Biochemist: The target is glutathione S-transferase U19: MANEVILLDFWPSMFGMRTRIALREKGVEFEYREEDLRNKSPLLLQMNPIHKKIPVLIHNGKPVNESIIQVQYIDEVWSHKNPILPSDPYLRAQARFWADFIDKKLYDAQRKVWATKGEEQEAGKKDFIEILKTLESELGDKPYFSGDDFGYVDIALIGFYTWFPAYEKFANFSIESEVPKLIAWVKKCLQRESVAKSLPDPEKVTEFVSELRKKFVPE

The starting minibinder is: MREEIREALRQYVPDEPELLESLVDAVMWVYENTEAKNDPEKRQELLEEAASLVESLSIEELKEAAKAAKNPAQKLRNLLWAFSDQMRG

Backbone model:
């Protein structure tokens, strides 16, 4: 019996990147299937009928939905290699808090940075910078958010880096100038094979975002 | 142009005539306020992108985007956001 792992994904999704990284950190071989979100596959609709979103992790024909849940599932199934979450309940709770913070606060702010203009964009940029500074403060002097080892919060955040050049382009600012320690952390994460193989070229992401912005954010 | 837009979207919005007209209004606004008005290639691109975007979203998602919008421009922005949220699993 094969241990079949399929990931239904969309290449520039910072959420899909989390699952790619988690699988690679565990050395799990998987079949990557790119979805066309304008023509979603019958498999996607079957395996995530409630939300109809990517990423979808299919393990031996059984779906696991939501990237943050997928990362935890992967950590539990392949528990003997490269732990992603700590065993201590308090430290686990703290890691999940910061991932929740990223999903709620960072995502909403970055959307205003690239998908709006004028006063709304300026407000979103301010929020985005303050949120990144909050994350930088939490990073502190640690090599990773998770401490000495790359872990759950690092996986939750790192994919957003691929969109940074788009944010800088459309809101006319330098992220490195605002959060240099966070950028140093990005560079450290990129040295990991799991990250390097899972993150698309930020230049290609910028092209994707530019085309999407042109059509639906009138000048 | 309105009829062309309606024809492009009709099959994706069955039994929802008010929603269909609301989406047609939003696409008409983009047509009138962009280069699509003056460029046949951009006009065709707008029709194809609008149809693709509407096809990719459920009736509930389309209604939510339309309901939250104050004007046609916001309606298309909300559809873009709903589309982008498909990658937010």
């Amino acid at each position: 019996m094969a241990n079949e792992v399929i990931l239904l994904d969309f290449w520039p999704s910072m959420f899909g990147m989390r699952t790619r990284i988690a699988l690679r950190e565990k050395g799990v071989e998987f079949e990557y299937r790119e979805e066309d979100l304008r023509n979603k596959s019958p498999l996607l609709l079957q395996m995530n009928p409630i939300h109809k979103k990517i990423p979808v992790l299919i393990h031996n024909g059984k779906p696991v939905n939501e990237s943050i849940i997928q990362v935890q599932y992967i950590d539990e199934v392949w528990s003997h290699k490269n732990p992603i979450l700590p065993s201590d309940p308090y430290l686990r709770a703290q890691a999940r808090f910061w991932a929740d913070f990223i999903d709620k606060k960072l995502y909403d702010a970055q959307r205003k940075v690239w998908a709006t203009k004028g006063e709304e964009q300026e407000a979103g940029k301010k929020d985005f910078i303050e949120i990144l500074k909050t994350l930088e403060s939490e990073l502190g002097d640690k090599p990773y958010f998770s401490g000495d080892d790359f872990g759950y919060v690092d996986i939750a955040l790192i994919g957003f880096y691929t969109w940074f050049p788009a944010y800088e382009k459309f809101a006319n600012f330098s992220i490195e100038s605002e959060v240099p320690k966070l950028i140093a952390w990005v560079k450290k994460c990129l040295q990991r094979e799991s990250v390097a193989k899972s993150l698309p070229d930020p230049e290609k992401v910028t092209e994707f975002v530019s085309e999407l912005r042109k059509k639906f954010v009138p000048e | 142009m309105r009829e062309e837009i309606r024809e492009a979207l009709r099959q994706y919005v069955p039994d929802e005539p008010e929603l269909l007209e609301s989406l047609v209004d939003a696409v008409m606004w983009v047509y009138e306020n962009t280069e699509a008005k003056n460029d046949p290639e951009k006009r065709q691109e707008l029709l194809e992108e609008a149809a693709s975007l509407v096809e990719s979203l459920s009736i509930e998602e389309l209604k939510e985007a339309a309901k939250a919008a104050k004007n046609p421009a916001q309606k298309l922005r909300n559809l873009l956001w709903a589309f982008s949220d498909q990658m937010r699993g």

All structures and binding changes here are computed, not measured, and reflect how a prediction model rates each variant's interface.

Binder D85 forms a salt bridge with target R111. Binder R88 pairs with target D108, hydrogen-bonds to the D103 backbone and lies against F15 and Y107. Would D85→W/R88→L make the binder better?

Structural biologist: Probably not; it looks far worse, so the starting design remains our reference, the best so far. No reliable complex is predicted. Losing both salt bridges is a plausible cause, though this variant cannot separate the edits.

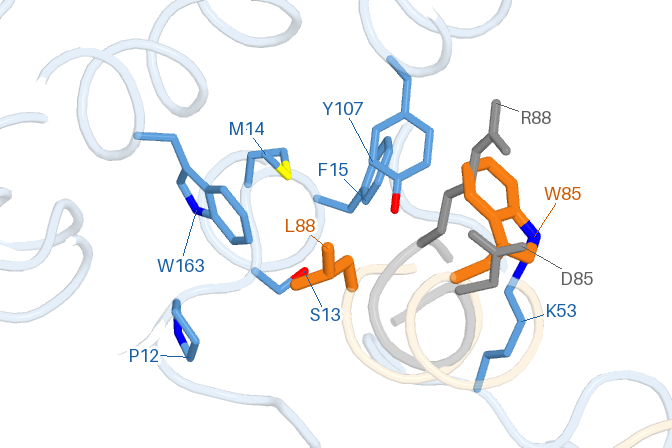
Binder edits D85→W/R88→L, with old side chains in gray, new ones in orange and target residues, including F15, Y107 and W163, in blue. Throughout, dashed lines are the polar contacts of just the one model drawn; the text counts only contacts that most of the models share.

Biochemist: Binder R77, in helix 5, pairs with target E120. What does R77→Y do to binding?

Structural biologist: It is predicted to weaken binding, and the binder's placement becomes uncertain. Tyrosine has no positive charge to offer E120, which may be why.

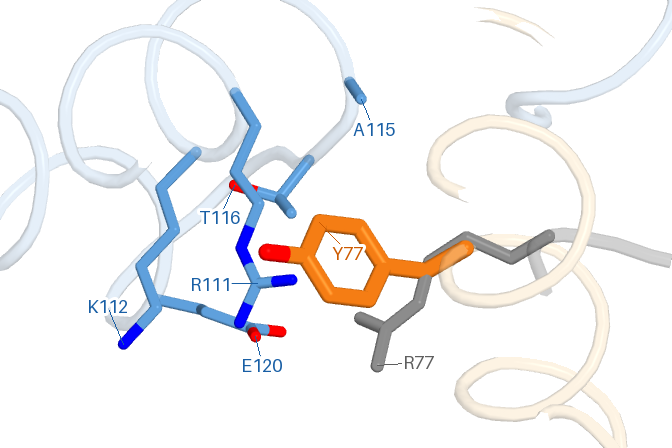
Binder R77→Y with target A115, T116 and E120.

Biochemist: Binder Q86 touches target L37 and hydrogen-bonds to K40 and, backbone to backbone, I54. Does Q86→L leave affinity intact?

Structural biologist: Yes, predicted affinity is about the same, and the reference stands. Leucine keeps the L37 contact and the I54 bond, so the bond to K40 seems dispensable.

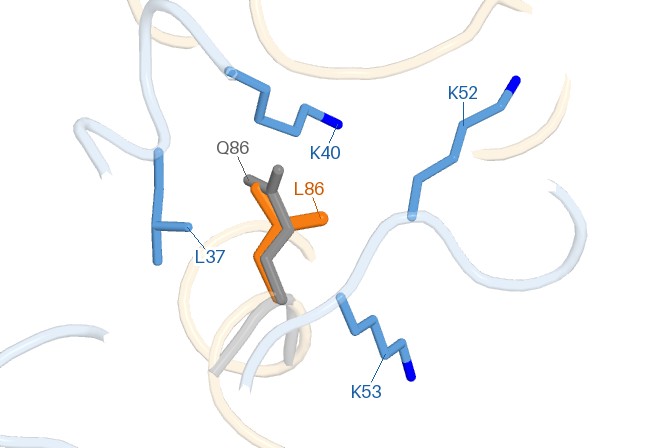
Binder Q86→L with target L37, K40, K52 and K53.

Biochemist: Back to binder R88, in the tail beside target D103, D108, F15 and Y107. True or false: the R88→F variant binds less tightly than the reference.

Structural biologist: True, it is predicted to bind less tightly, with no dependable docking. A ring might suit the aromatic neighbours, but it cannot replace arginine's salt bridge or hydrogen bond.

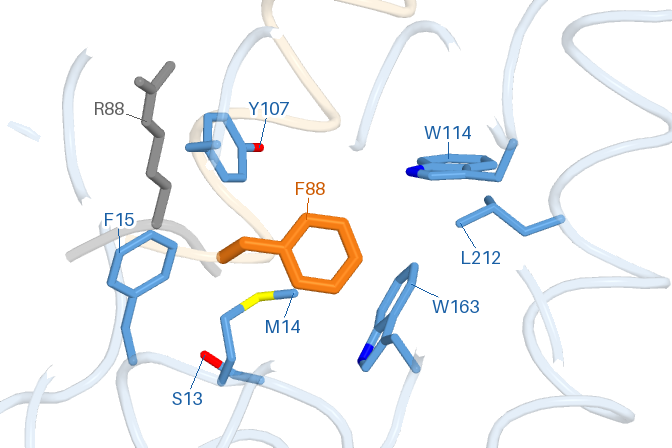
Binder R88→F with target F15, Y107, W114 and W163.

Biochemist: Binder S84, in helix 5, only grazes target Y107 and R111. Tighter or looser binding after S84→I?

Structural biologist: Tighter, in the prediction, and this becomes the reference. Isoleucine reaches target W114, F208 and L212, probably covering a hydrophobic patch that serine is too small and polar to use. Binder Q86 also gains a bond to the backbone of target L37, and binder M87 meets target M14.

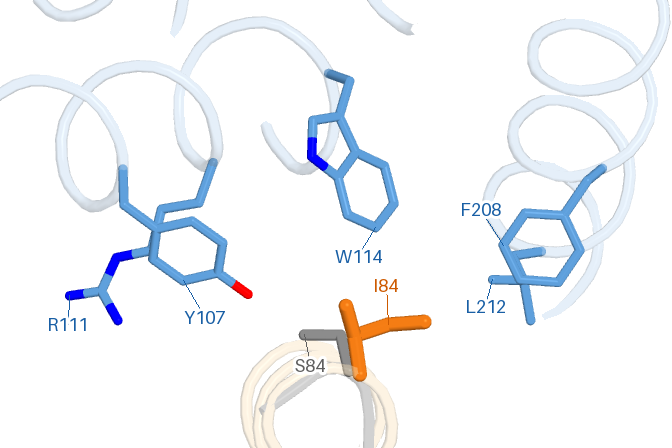
Binder S84→I with target W114, F208 and L212.

Biochemist: Binder W29, in helix 2, rests on target P218, while binder E55, in helix 3, has no lasting contact. Would W29→Y/E55→K improve the binder?

Structural biologist: Probably, yes; predicted binding improves, and both edits carry forward. Tyrosine keeps P218 and adds a hydrogen bond to target E219, while packing around target K215 and F216 rearranges. Binder K55 merely brushes target N39. The new bond may help, but neither edit can be credited alone.

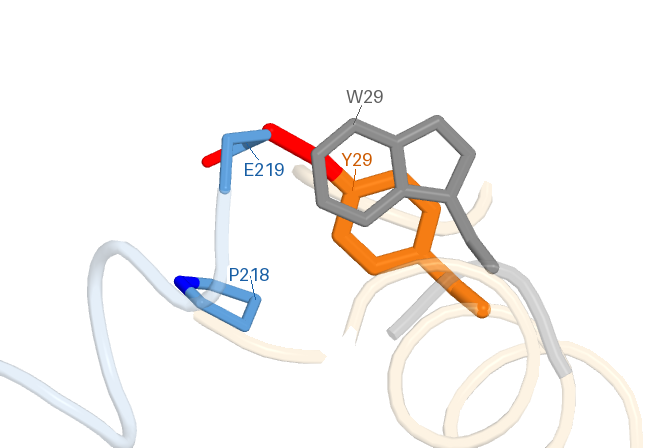
Binder W29→Y with target P218 and E219.

Biochemist: Binder R88 still holds target D108 and the D103 backbone. What does R88→M do to binding?

Structural biologist: It greatly weakens predicted binding. Methionine nestles among target F10, P12, S13, F15, Y107 and W163, but gives up both of those polar links. Taken with the phenylalanine result, this suggests that hydrophobic packing cannot make up for them.

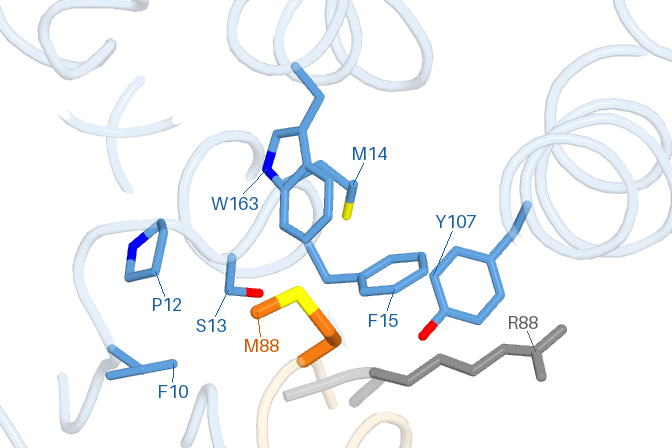
Binder R88→M with target F10, F15, Y107 and W163.

Biochemist: Binder L76, in helix 5, now leans on target P218. Does L76→H leave affinity intact?

Structural biologist: Predicted affinity actually increases, so H76 joins the reference. Histidine hydrogen-bonds to the backbone of target K215, and binder I84 gains contact with target F216. A polar ring may suit this spot because it can satisfy exposed backbone near the end of a target helix.

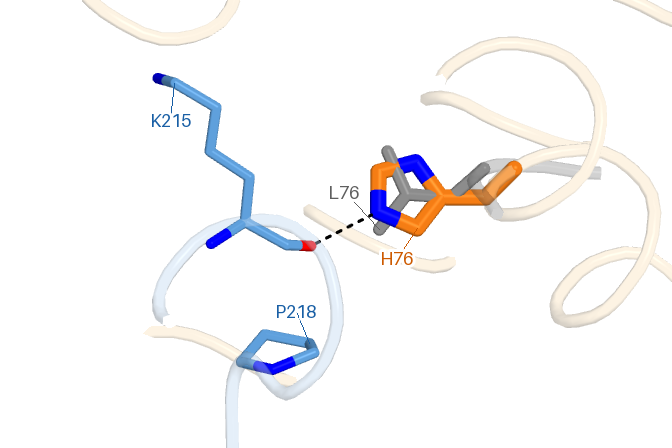
Binder L76→H with target K215 and P218.

Biochemist: Binder I84 now sits against target L212 and F216. True or false: the I84→N variant binds less tightly than the reference.

Structural biologist: True, modelled binding is weaker. Asparagine trades that packing for a hydrogen bond to target Y107, while binder D85 loses its own bond to Y107. Like serine, it seems too polar for this patch.

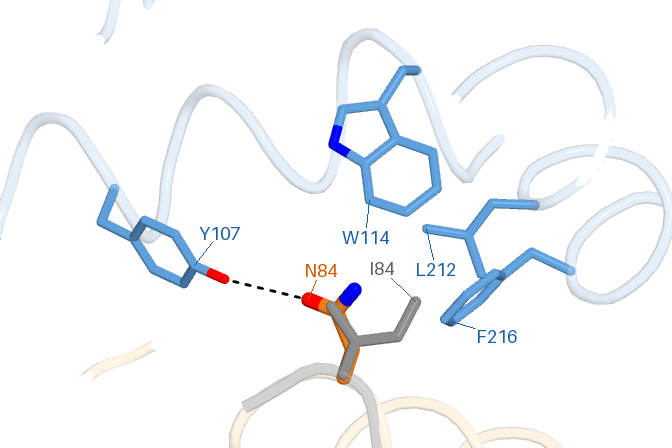
Binder I84→N with target Y107, L212 and F216.

Biochemist: Binder R77 pairs with target E120, and the binder's terminal G89 makes backbone hydrogen bonds to target I54 and S67. Tighter or looser after R77→K/G89→M?

Structural biologist: Much looser, by prediction. Lysine leaves E120 for target F216. Methionine keeps the backbone bonds and adds contacts with target H51, K53 and E66. The lost salt bridge, crowding at the terminus, or both could be responsible.

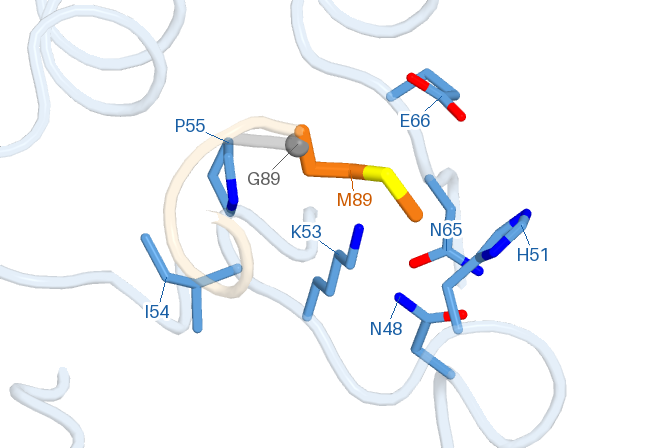
Binder G89→M with target H51, K53, I54 and E66.

Biochemist: Binder F83, in helix 5, lies against target L37 and R38. Would F83→N make the binder better?

Structural biologist: Probably, yes; the prediction improves, making this the reference. Asparagine still touches R38 and hydrogen-bonds to both it and the L37 backbone. Binder E49 and S52 also gain a salt bridge and a hydrogen bond, respectively, with R38. The smaller side chain likely lets a polar network form around that arginine.

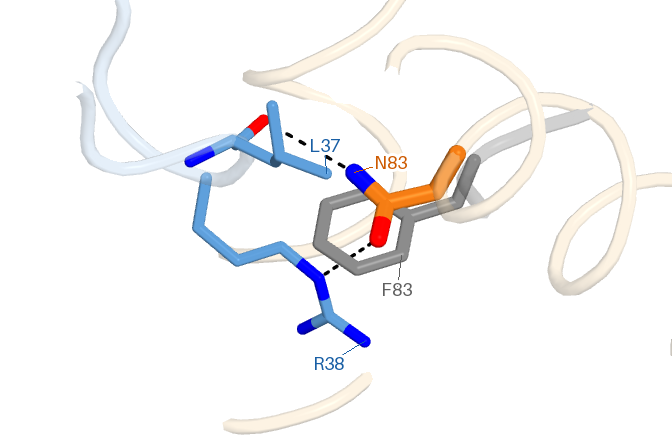
Binder F83→N with target L37 and R38.

Biochemist: Binder L80, also in helix 5, contacts target K215 and F216. Does L80→E leave affinity intact?

Structural biologist: No, predicted affinity drops. Glutamate keeps both contacts and even pairs with target R38, but binder T34 and E49 lose their packing against target P218 and K215, respectively. The contacts don't settle the cause; partly burying a charge beside F216 may cost more than the pairing returns.

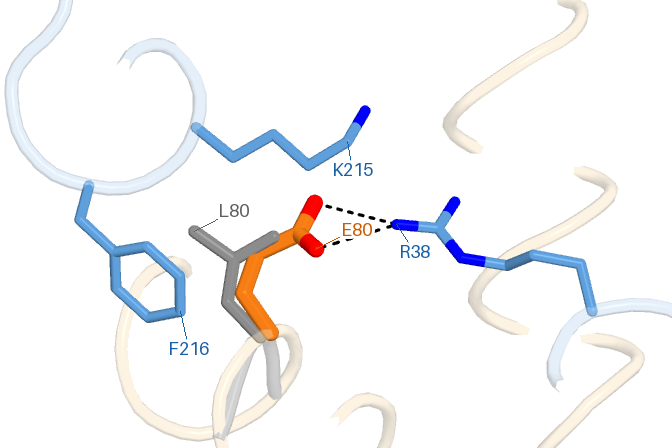
Binder L80→E with target R38, K215 and F216.

Biochemist: Binder N83 bonds to target L37 and R38, and binder G89 to target I54 and S67. True or false: the N83→K/G89→N variant binds less tightly than the reference.

Structural biologist: True, predicted binding is far weaker, and no convincing arrangement emerges. Lysine may repel R38 and asparagine may crowd the terminus, but their effects cannot be told apart.

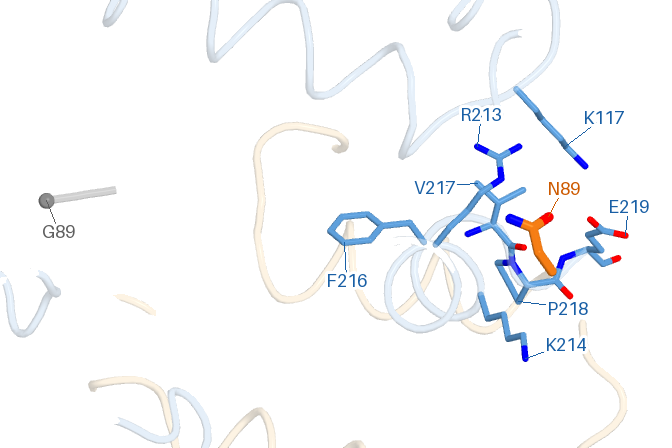
Binder G89→N, with the variant overlaid on the reference pose and target K117, R213, F216 and P218 shown.

Biochemist: Binder E49, in helix 3, forms salt bridges with target R38 and K215. What does E49→T do to binding?

Structural biologist: It sharply weakens computed binding and leaves the binder without a settled position. Threonine is short and neutral, so it presumably cannot link those two positive residues.

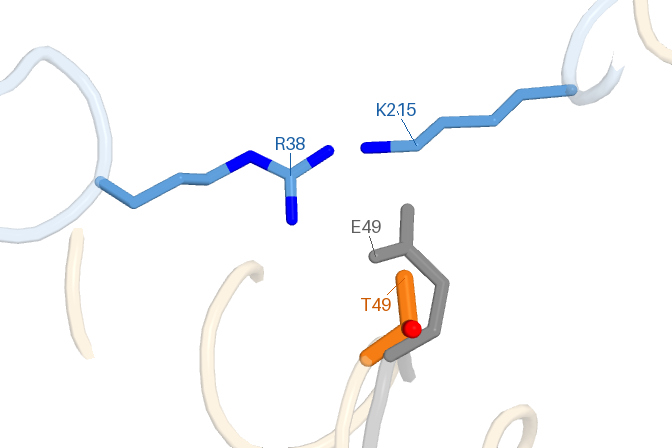
Binder E49→T, overlaid on the reference pose, with target R38 and K215.

Biochemist: Binder G89 holds target I54 and S67 through its backbone alone. Tighter or looser after G89→R?

Structural biologist: Far looser, in the prediction, with no trustworthy pose to inspect. Every variant replacing this glycine fares much worse, though only this one isolates the position. Its small size or flexibility probably helps the terminus seat.

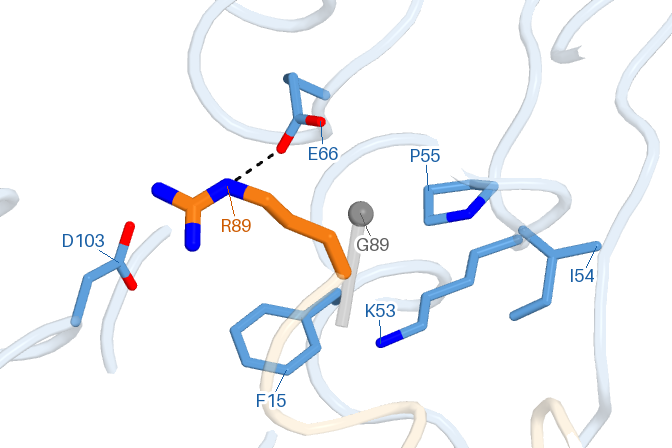
Binder G89→R with target K53, I54, E66 and D103.

Biochemist: Which design is best overall?

Structural biologist: The one carrying W29→Y/E55→K/L76→H/F83→N/S84→I. It has a confidently modelled interface and is predicted to bind far better than the start: MREEIREALRQYVPDEPELLESLVDAVMYVYENTEAKNDPEKRQELLEEAASLVKSLSIEELKEAAKAAKNPAQKHRNLLWANIDQMRG

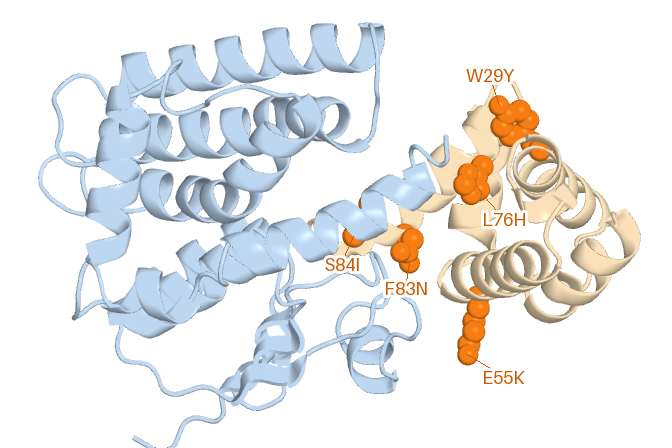
The final complex, with the target pale blue, the binder pale orange and side chains that differ from the start as orange spheres.

Biochemist: What does this target want from a binder?

Structural biologist: The predictions favor an interface carried by binder helix 5 and the tail, supported by helix 3. Charges should be matched: binder E49 with target R38 and K215, binder R77 with target E120, and binder R88 with target D108. Binder D85 also pairs with target R111, though no variant tests it alone.

Hydrophobic side chains are favored at binder 80 and 84, facing target F216 and L212. Binder W81 and M87 add packing but remain untested. Hydrogen-bonding side chains do better at binder 76 and 83, while 86 accepts glutamine or leucine. Binder Y29 and K55 have support only as a pair.

The predictions argue against trading salt bridges for extra packing, putting polar residues at binder 80 or 84, and replacing the terminal glycine with something bulky.